Researcher: The target is a helix-turn-helix transcriptional regulator from Nevskiales, possibly one domain of the full protein: MRRPAKKLRELLGVNVRRLRQEKRLTQEELCARAGMGQSYLSQLESGAKSVSIDVLDKLARALGVTPDQLLRK

The starting design is an 87-residue minibinder: SSVEEEALALFFKMKKELDKEAKEKRKGLGEKAKKIYELQQDEYILAYVKVLQALRDGKSKEEVFNLIKKEFREIADIIDEAIAEAQ

Computed backbone of the complex, before any changes:
């Protein structure tokens, strides 16, 4: 069964932005915690980027959630 | 746990094998290869999260291993189809 990649990236972006804002972090601060570039995070939050499992794990750790929580509706 | 460690070891072993196989199949497709690579990464994310959820739900080692094998079979089929359509 085929998985909807566009919906995945949109969902990830929305959840990362929401969780970041709940923790009162700027994109710059989350980038520092997760070890990634701000341009990359900005594109990720907008739903424009596919991510690796490594990036997913880094984001989850930095936001204090499990990786599956990043993909919950 | 030991089930989690064994499951993740299998997952990443199968991922490494599919990465190598799919990379060879994408050779010569130019910009289409980039889109197929990105599709493959998205599929890995979905499978990874399913496996983590199954582990959290307390599924047996057999159930999780079968899930991993099923997910990778599906990803391989998706990638093969995308490569065929790109040619």
């Amino acid at each position: 069964m085929r998985r909807p990649a566009k919906k995945l990236r949109e969902l990830l972006g929305v959840n990362v932005r929401r969780l970041r804002q709940e923790k009162r972090l700027t994109q710059e601060e989350l980038c520092a915690r997760a070890g990634m570039g701000q341009s990359y995070l900005s594109q990720l939050e907008s739903g424009a980027k596919s991510v690796s499992i490594d990036v997913l794990d880094k984001l989850a750790r930095a936001l204090g959630v499990t990786p599956d929580q990043l993909l919950r509706k | 746990s030991s089930v989690e460690e064994e499951a993740l070891a299998l997952f990443f072993k199968m991922k490494k094998e599919l990465d190598k196989e799919a990379k060879e199949k994408r050779k010569g497709l130019g910009e289409k290869a980039k889109k197929i690579y990105e599709l493959q990464q998205d599929e890995y994310i979905l499978a990874y999260v399913k496996v983590l959820q199954a582990l959290r739900d307390g599924k047996s080692k057999e159930e999780v291993f079968n899930l991993i094998k099923k997910e990778f079979r599906e990803i391989a089929d998706i990638i093969d189809e995308a490569i065929a359509e790109a040619q």

How does it sit?

Modeller: Binder helix 2 supplies most of the interface. Its Ile45, Leu46, Tyr48, Val49 and Leu52 cover a hydrophobic surface formed by target Leu8, Val51, Ile53, Leu56, Pro67 and Leu71. At the edges, binder Asp42 pairs with target Arg9, and binder Arg56 with target Asp68. From helix 1, Phe11, Phe12 and Lys15 gather around target Ile53. Every structure and effect here is computed, with no experimental confirmation.

Researcher: With Leu46→Glu and Arg56→Lys, does the binder become less sticky toward the target?

Modeller: No, it is predicted to become stickier, and this becomes the working design. On helix 2, Glu46 keeps leucine's contact with target Leu8 and adds a salt bridge to target Arg3. Lys56 preserves arginine's hydrogen bond to target Thr66 and salt bridge to Asp68, though it lies near the like-charged target Arg72. The new charge pair is the likeliest gain, but the mutations come together.

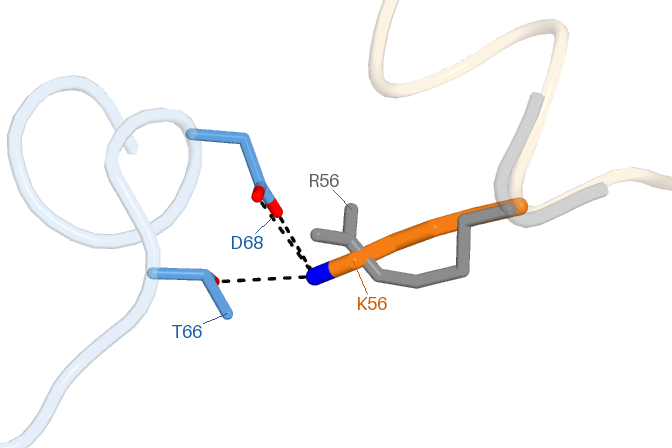
Arg56→Lys beside target Thr66 and Asp68, with the old side chain gray, the new one orange and target residues blue. In every panel, a dashed line is a polar contact in that particular model; the discussion ignores those that don't recur across predictions.

Researcher: Do Leu52→Lys and Lys56→Met weaken or strengthen its grip?

Modeller: They weaken the predicted grip greatly, so neither is kept. Leu52 rests against target Pro67, which lysine hardly reaches. Met56 still meets target Thr66 but loses the hydrogen bond and the salt bridge to target Asp68. Putting charge on a hydrophobic contact while removing it from a polar one probably mismatches both.

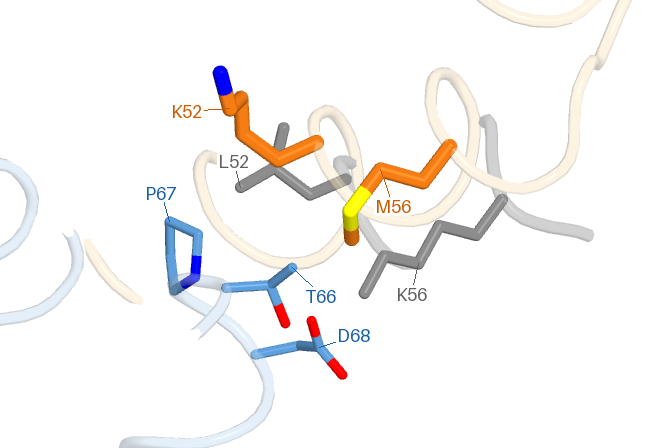
Leu52→Lys and Lys56→Met with target Thr66, Pro67 and Asp68.

Researcher: What do Glu46→Tyr and Glu71→Asp do to binding?

Modeller: Predicted binding weakens, and the working design stands. Tyr46 gives up target Arg3 and Leu8 for a contact with Pro4. On binder helix 3, Glu71 forms a salt bridge to target Arg2 that the shorter aspartate does not, and binder Glu43 loses that arginine too. The target's basic N-terminus seems to need acids that can reach it.

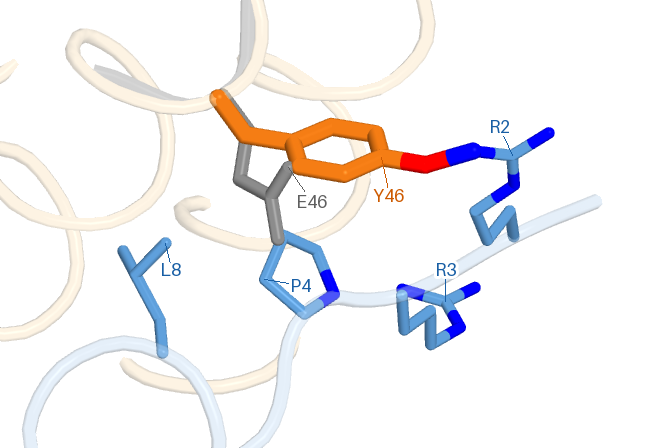
Glu46→Tyr with target Arg2, Arg3, Pro4 and Leu8.

Researcher: Are Phe12→Tyr and Tyr44→Phe beneficial, detrimental or neutral?

Modeller: Neutral in the prediction, and not carried forward. Both binder rings adjoin target Ile53. Phe44 holds that contact without its hydroxyl, while Tyr12 only grazes target Ile53 and Asp57. These hydroxyls appear to matter little, unless their effects cancel.

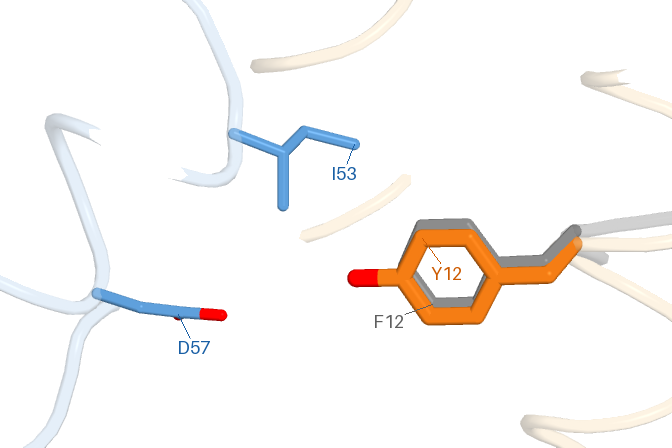
Phe12→Tyr near target Ile53 and Asp57.

Researcher: How do Leu39→Phe and Glu46→Lys alter recognition of the target?

Modeller: Modelled recognition worsens, so both are dropped. Binder position 39 makes no lasting target contact with either side chain. Lys46 still touches target Leu8, but now sets a positive charge beside target Arg3. Turning attraction into repulsion is the likely cost.

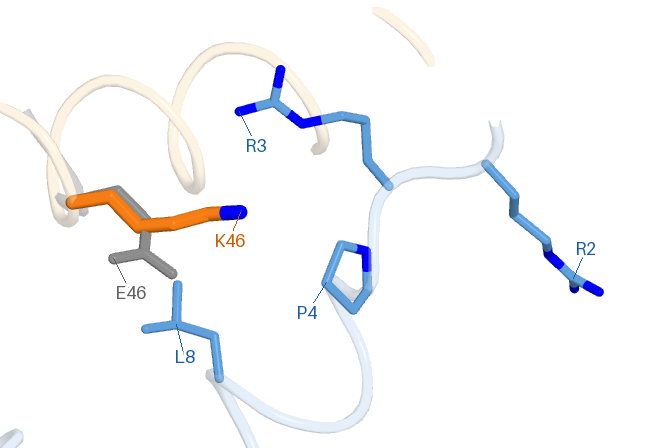
Glu46→Lys with target Arg2, Arg3, Pro4 and Leu8.

Researcher: Should a design with Tyr48→Phe and Glu71→Tyr bind worse than the working design?

Modeller: Yes, it is expected to bind far worse and is set aside. There is no reliable placement on the target from which to read new contacts. Tyr48, on helix 2, lies against target Ile53, Leu56 and Pro67 and hydrogen-bonds to Asp57. Phenylalanine cannot make that bond, and Tyr71 cannot form a salt bridge with target Arg2. Either loss could contribute.

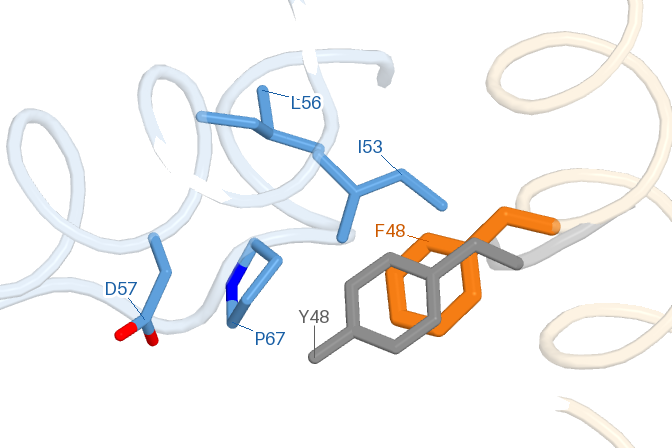
Tyr48→Phe with target Ile53, Leu56, Asp57 and Pro67.

Researcher: Is the binder less sticky with Ile45→Val and Gln53→Leu?

Modeller: No, it is predicted to be stickier, and both mutations join the working design. In the middle of helix 2, Val45 retains target Leu8, Val51 and Ile53 but lets go of Leu56. Leu53 settles against target Asp68, which glutamine only brushes. That added contact may help, as may leucine's liking for helices; the contacts show no obvious gain from valine.

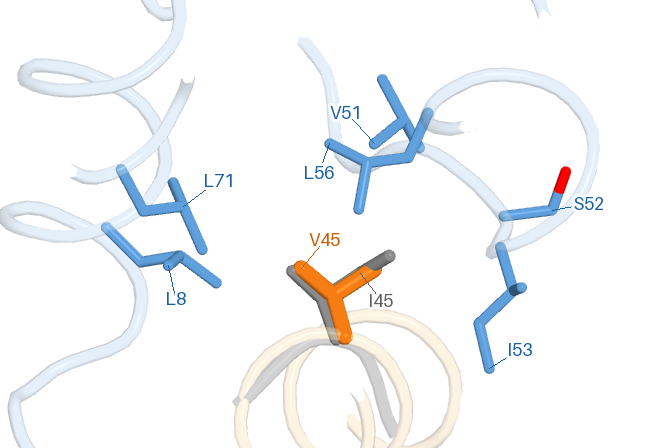
Ile45→Val among target Leu8, Val51, Ile53 and Leu56.

Researcher: What happens to the grip with Lys15→Thr and Val49→Gly?

Modeller: The computed grip weakens, so neither stays. Thr15 loses lysine's contact with target Ile53. Val49 fits against target Asp68 and Leu71, which glycine scarcely touches. Binder Asp42 and Glu46 also slip off target Leu8. Removing the side chain plausibly leaves a gap, and glycine may loosen helix 2.

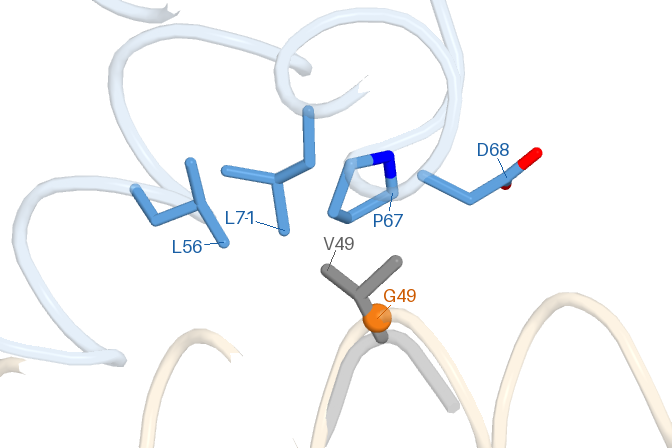
Val49→Gly with target Leu56, Pro67, Asp68 and Leu71.

Researcher: Do Phe11→Trp and Glu71→Asp weaken or strengthen binding?

Modeller: They weaken predicted binding sharply, leaving no trustworthy arrangement of the complex, and are discarded. Tryptophan may be too bulky where Phe11 meets target Ile53. However, Asp71 already loses target Arg2 in an earlier design, so the ring cannot take all the blame.

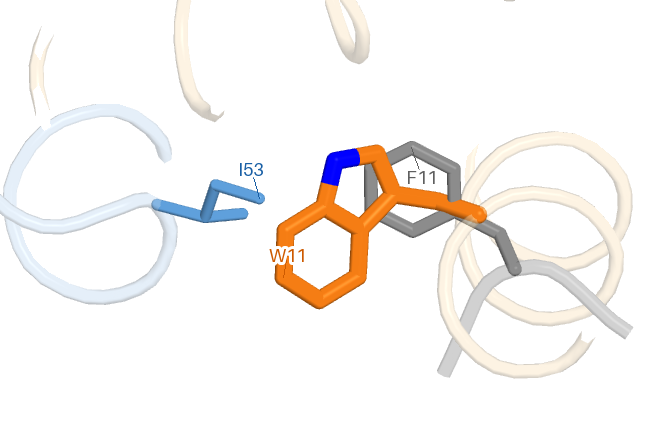
Phe11→Trp beside target Ile53.

Researcher: Which label fits Asp42→Glu with Val45→Leu: beneficial, detrimental or neutral?

Modeller: Strongly detrimental, as modelled, so the working design is unchanged. Glu42 abandons the salt bridge to target Arg9, instead hydrogen-bonding to Ser50 and touching Met1. Leu45 gains target Leu56 but loses Leu8. Binder Tyr44 and Tyr48 also lose target Ile53 and Pro67 respectively, suggesting that the new shapes shift helix 2.

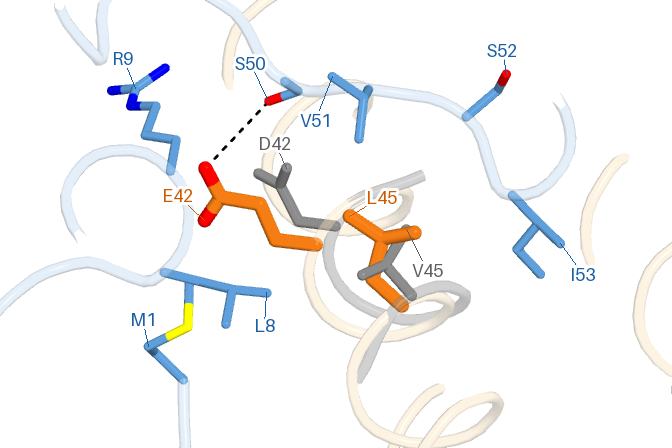
Asp42→Glu and Val45→Leu with target Met1, Leu8, Arg9, Ser50, Val51 and Ile53.

Researcher: How does recognition change with Lys15→Pro and Tyr44→His?

Modeller: It is predicted to worsen greatly, and neither is adopted. Pro15 loses target Ile53, while His44 leaves it to hydrogen-bond with target Arg2. Binder Phe11 and Phe12 come away from that isoleucine as well. Proline probably distorts helix 1, and new contacts elsewhere suggest a rearranged interface.

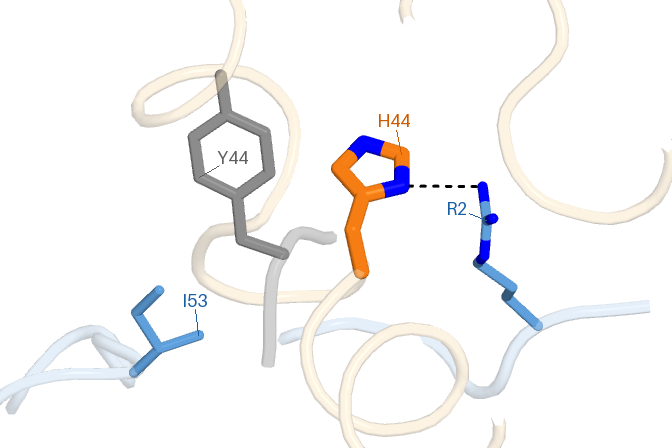
Tyr44→His with target Arg2 and Ile53.

Researcher: Should Asp42→Leu with Leu53→Phe bind worse than the working design?

Modeller: Yes, it is expected to bind worse, so it is not kept. Leu42 touches target Ala5, Leu8 and Arg9 but cannot form aspartate's salt bridge. Phe53 meets target Asp68 much as leucine does, and binder Val45 loses target Leu8. Leucine may offer too little in exchange for the charge pair, though the larger ring could also be responsible.

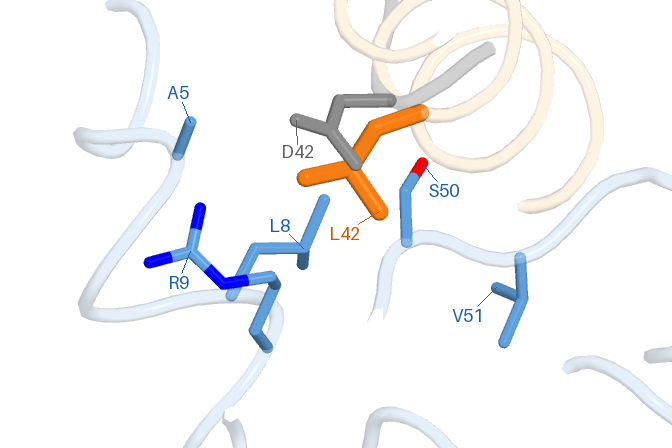
Asp42→Leu with target Ala5, Leu8, Arg9, Ser50 and Val51.

Researcher: Do Glu43→Val and Val45→Asn make the binder less sticky?

Modeller: Yes, less sticky by prediction, and both are left behind. Val43 stays beside target Arg2 without the salt bridge. Asn45 hydrogen-bonds to the backbone of target Val51 and touches Leu56, but loses Leu8 and Ile53. That bond probably does not repay burying a polar amide among hydrophobic residues.

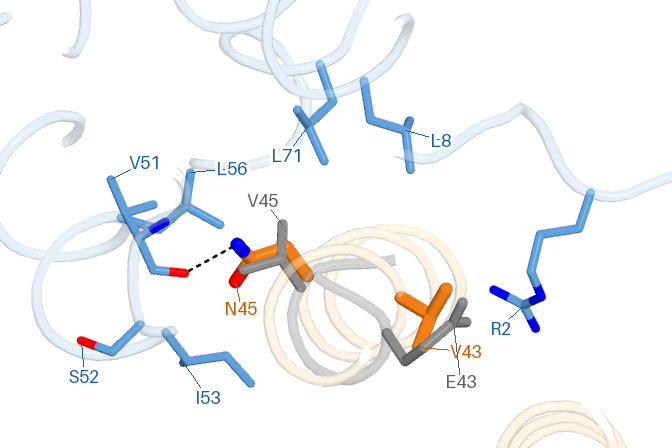
Glu43→Val and Val45→Asn with target Arg2, Leu8, Val51, Ile53 and Leu56.

Researcher: Do Asp42→Met and Glu43→Tyr loosen or tighten the grip?

Modeller: They tighten the predicted grip, and this becomes the working design. Flexible Met42 spreads across target Leu8, Arg9, Ser50 and Val51. Tyr43 lies along target Arg2, Ala5 and Leu8 and hydrogen-bonds to the backbone of Arg3 and Ala5. Both original salt bridges go, but binder Glu46 switches from target Arg3 to Arg2, and binder Glu38 gains a backbone hydrogen bond with target Ser50. The broader fit seems to outweigh the lost charges, though neither mutation is isolated.

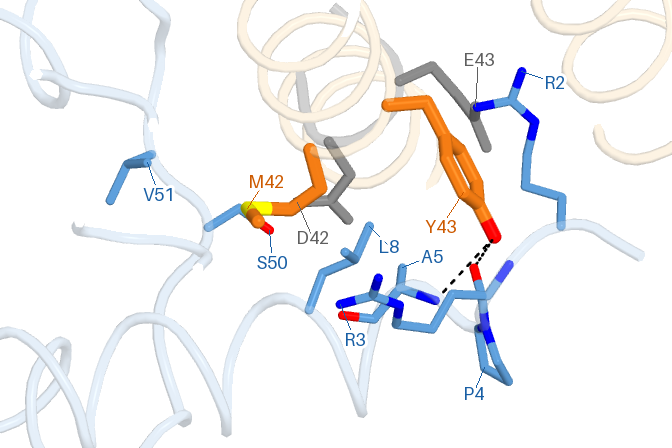
Asp42→Met and Glu43→Tyr with target Arg2, Arg3, Ala5, Leu8, Ser50 and Val51.

Researcher: Is binding weaker or stronger with Glu74→Gly and Ile78→Val?

Modeller: Neither; predicted binding is steady, and the working design remains. On helix 3, Gly74 loses a salt bridge to target Arg2, while position 78 only skims that arginine either way. The bridge may be dispensable because binder Glu46 and Glu71 also pair with it.

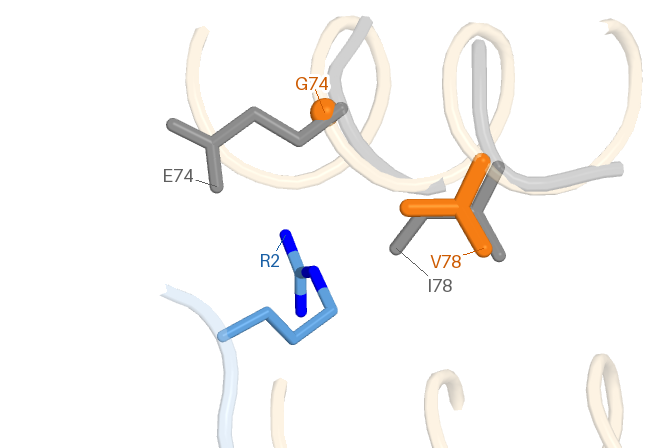
Glu74→Gly and Ile78→Val near target Arg2.

Researcher: How would you label Lys15→Met with Glu46→Tyr?

Modeller: Detrimental in the prediction, so neither is retained. Met15 makes only marginal contact with target Ile53. Tyr46 keeps target Leu8 and hydrogen-bonds to Arg3, but forfeits the salt bridge to Arg2. Binder Tyr43 and Glu71 lose that arginine too, which again suggests that an acid at 46 helps hold the target's N-terminus.

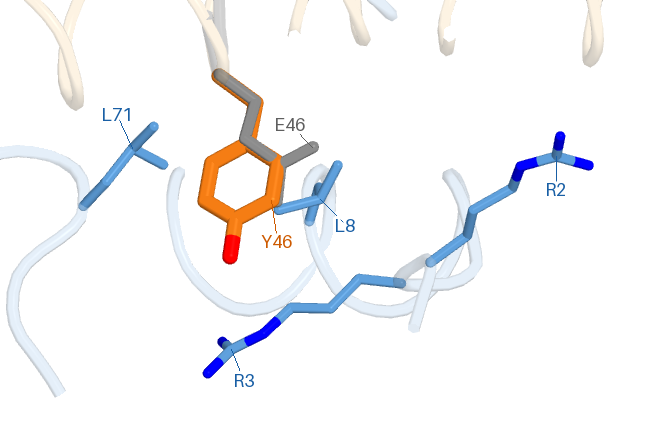
Glu46→Tyr with target Arg2, Arg3, Leu8 and Leu71.

Researcher: How do Tyr43→Trp and Leu53→His affect recognition?

Modeller: Computed recognition worsens, and both are dropped. Trp43 keeps only target Arg2, losing Ala5, Leu8 and the backbone hydrogen bonds. His53 largely withdraws from target Asp68. Tyrosine's shape and hydroxyl seem to suit this site in a way that a larger ring does not.

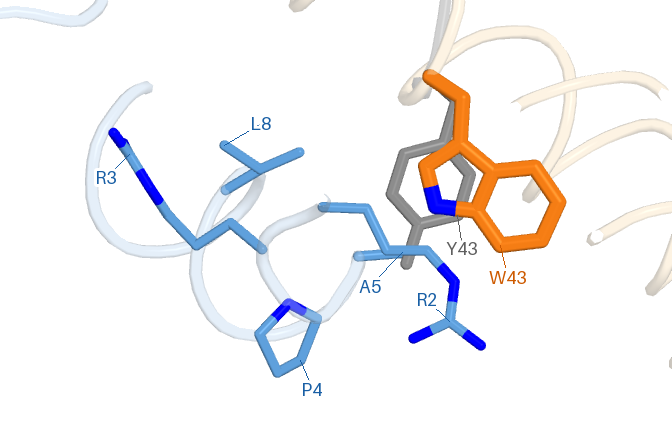
Tyr43→Trp with target Arg2, Arg3, Pro4, Ala5 and Leu8.

Researcher: Should Glu38→Val with Tyr48→Asp bind worse than the working design?

Modeller: Yes, far worse by prediction, with no dependable docking, so it is not kept. Asp48 removes the ring covering target Ile53, Leu56 and Pro67 and would put an acid near target Asp57. That seems the likelier problem, although valine could also disturb Glu38's contact with target Ser50.

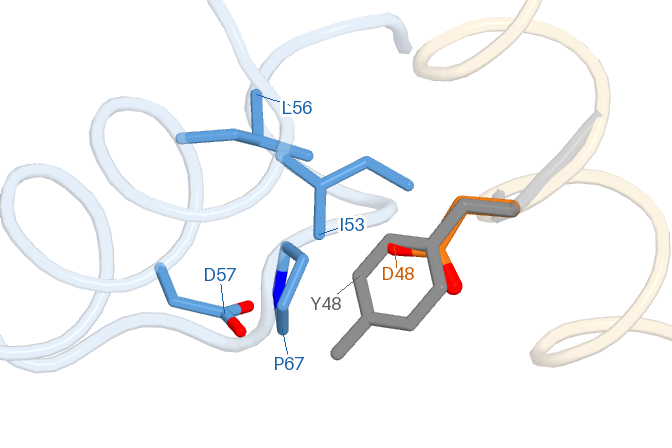
Tyr48→Asp, laid onto the working design's pose, with target Ile53, Leu56, Asp57 and Pro67.

Researcher: Which design is best overall?

Modeller: The one carrying Asp42→Met, Glu43→Tyr, Ile45→Val, Leu46→Glu, Gln53→Leu and Arg56→Lys. It is predicted to bind far better than the start, with a confidently modelled interface. Its sequence is: SSVEEEALALFFKMKKELDKEAKEKRKGLGEKAKKIYELQQMYYVEAYVKVLLALKDGKSKEEVFNLIKKEFREIADIIDEAIAEAQ

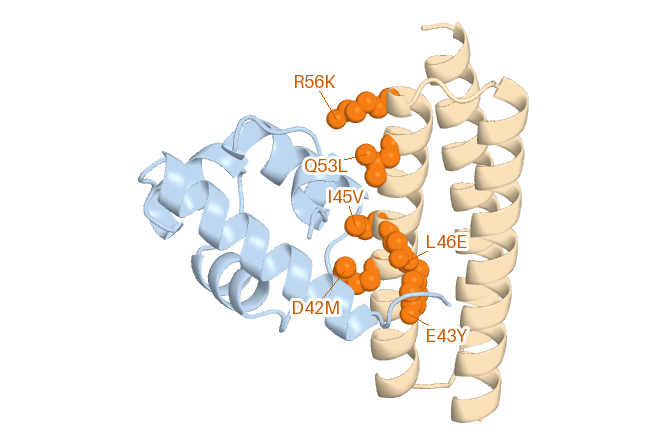
The final complex, with the target pale blue, the binder pale orange and side chains that differ from the start as orange spheres.

Researcher: What does this target want from a binder?

Modeller: Because the mutations come in pairs, single-position preferences are inferences. The predictions favor a helix that covers the target's hydrophobic surface with binder Met42, Val45, Tyr48, Val49 and Leu52, with the Tyr48 hydroxyl reaching target Asp57. They favor surrounding target Ile53 with binder Phe11, Lys15 and aromatic rings at 12 and 44, where phenylalanine and tyrosine both seem acceptable.

At the target's basic N-terminus, they favor binder Tyr43 for backbone hydrogen bonds and glutamates at 46 and 71 for target Arg2, while binder Glu74 appears optional. At the other end, they favor binder Leu53 and Lys56 against target Asp68.

They disfavor designs that put polar or charged side chains at binder positions 45 or 52, replace Tyr48, reverse or remove the charge at 46, or shorten Glu71. Extra bulk at 11 or 53, glycine at 49 and proline at 15 also look best avoided.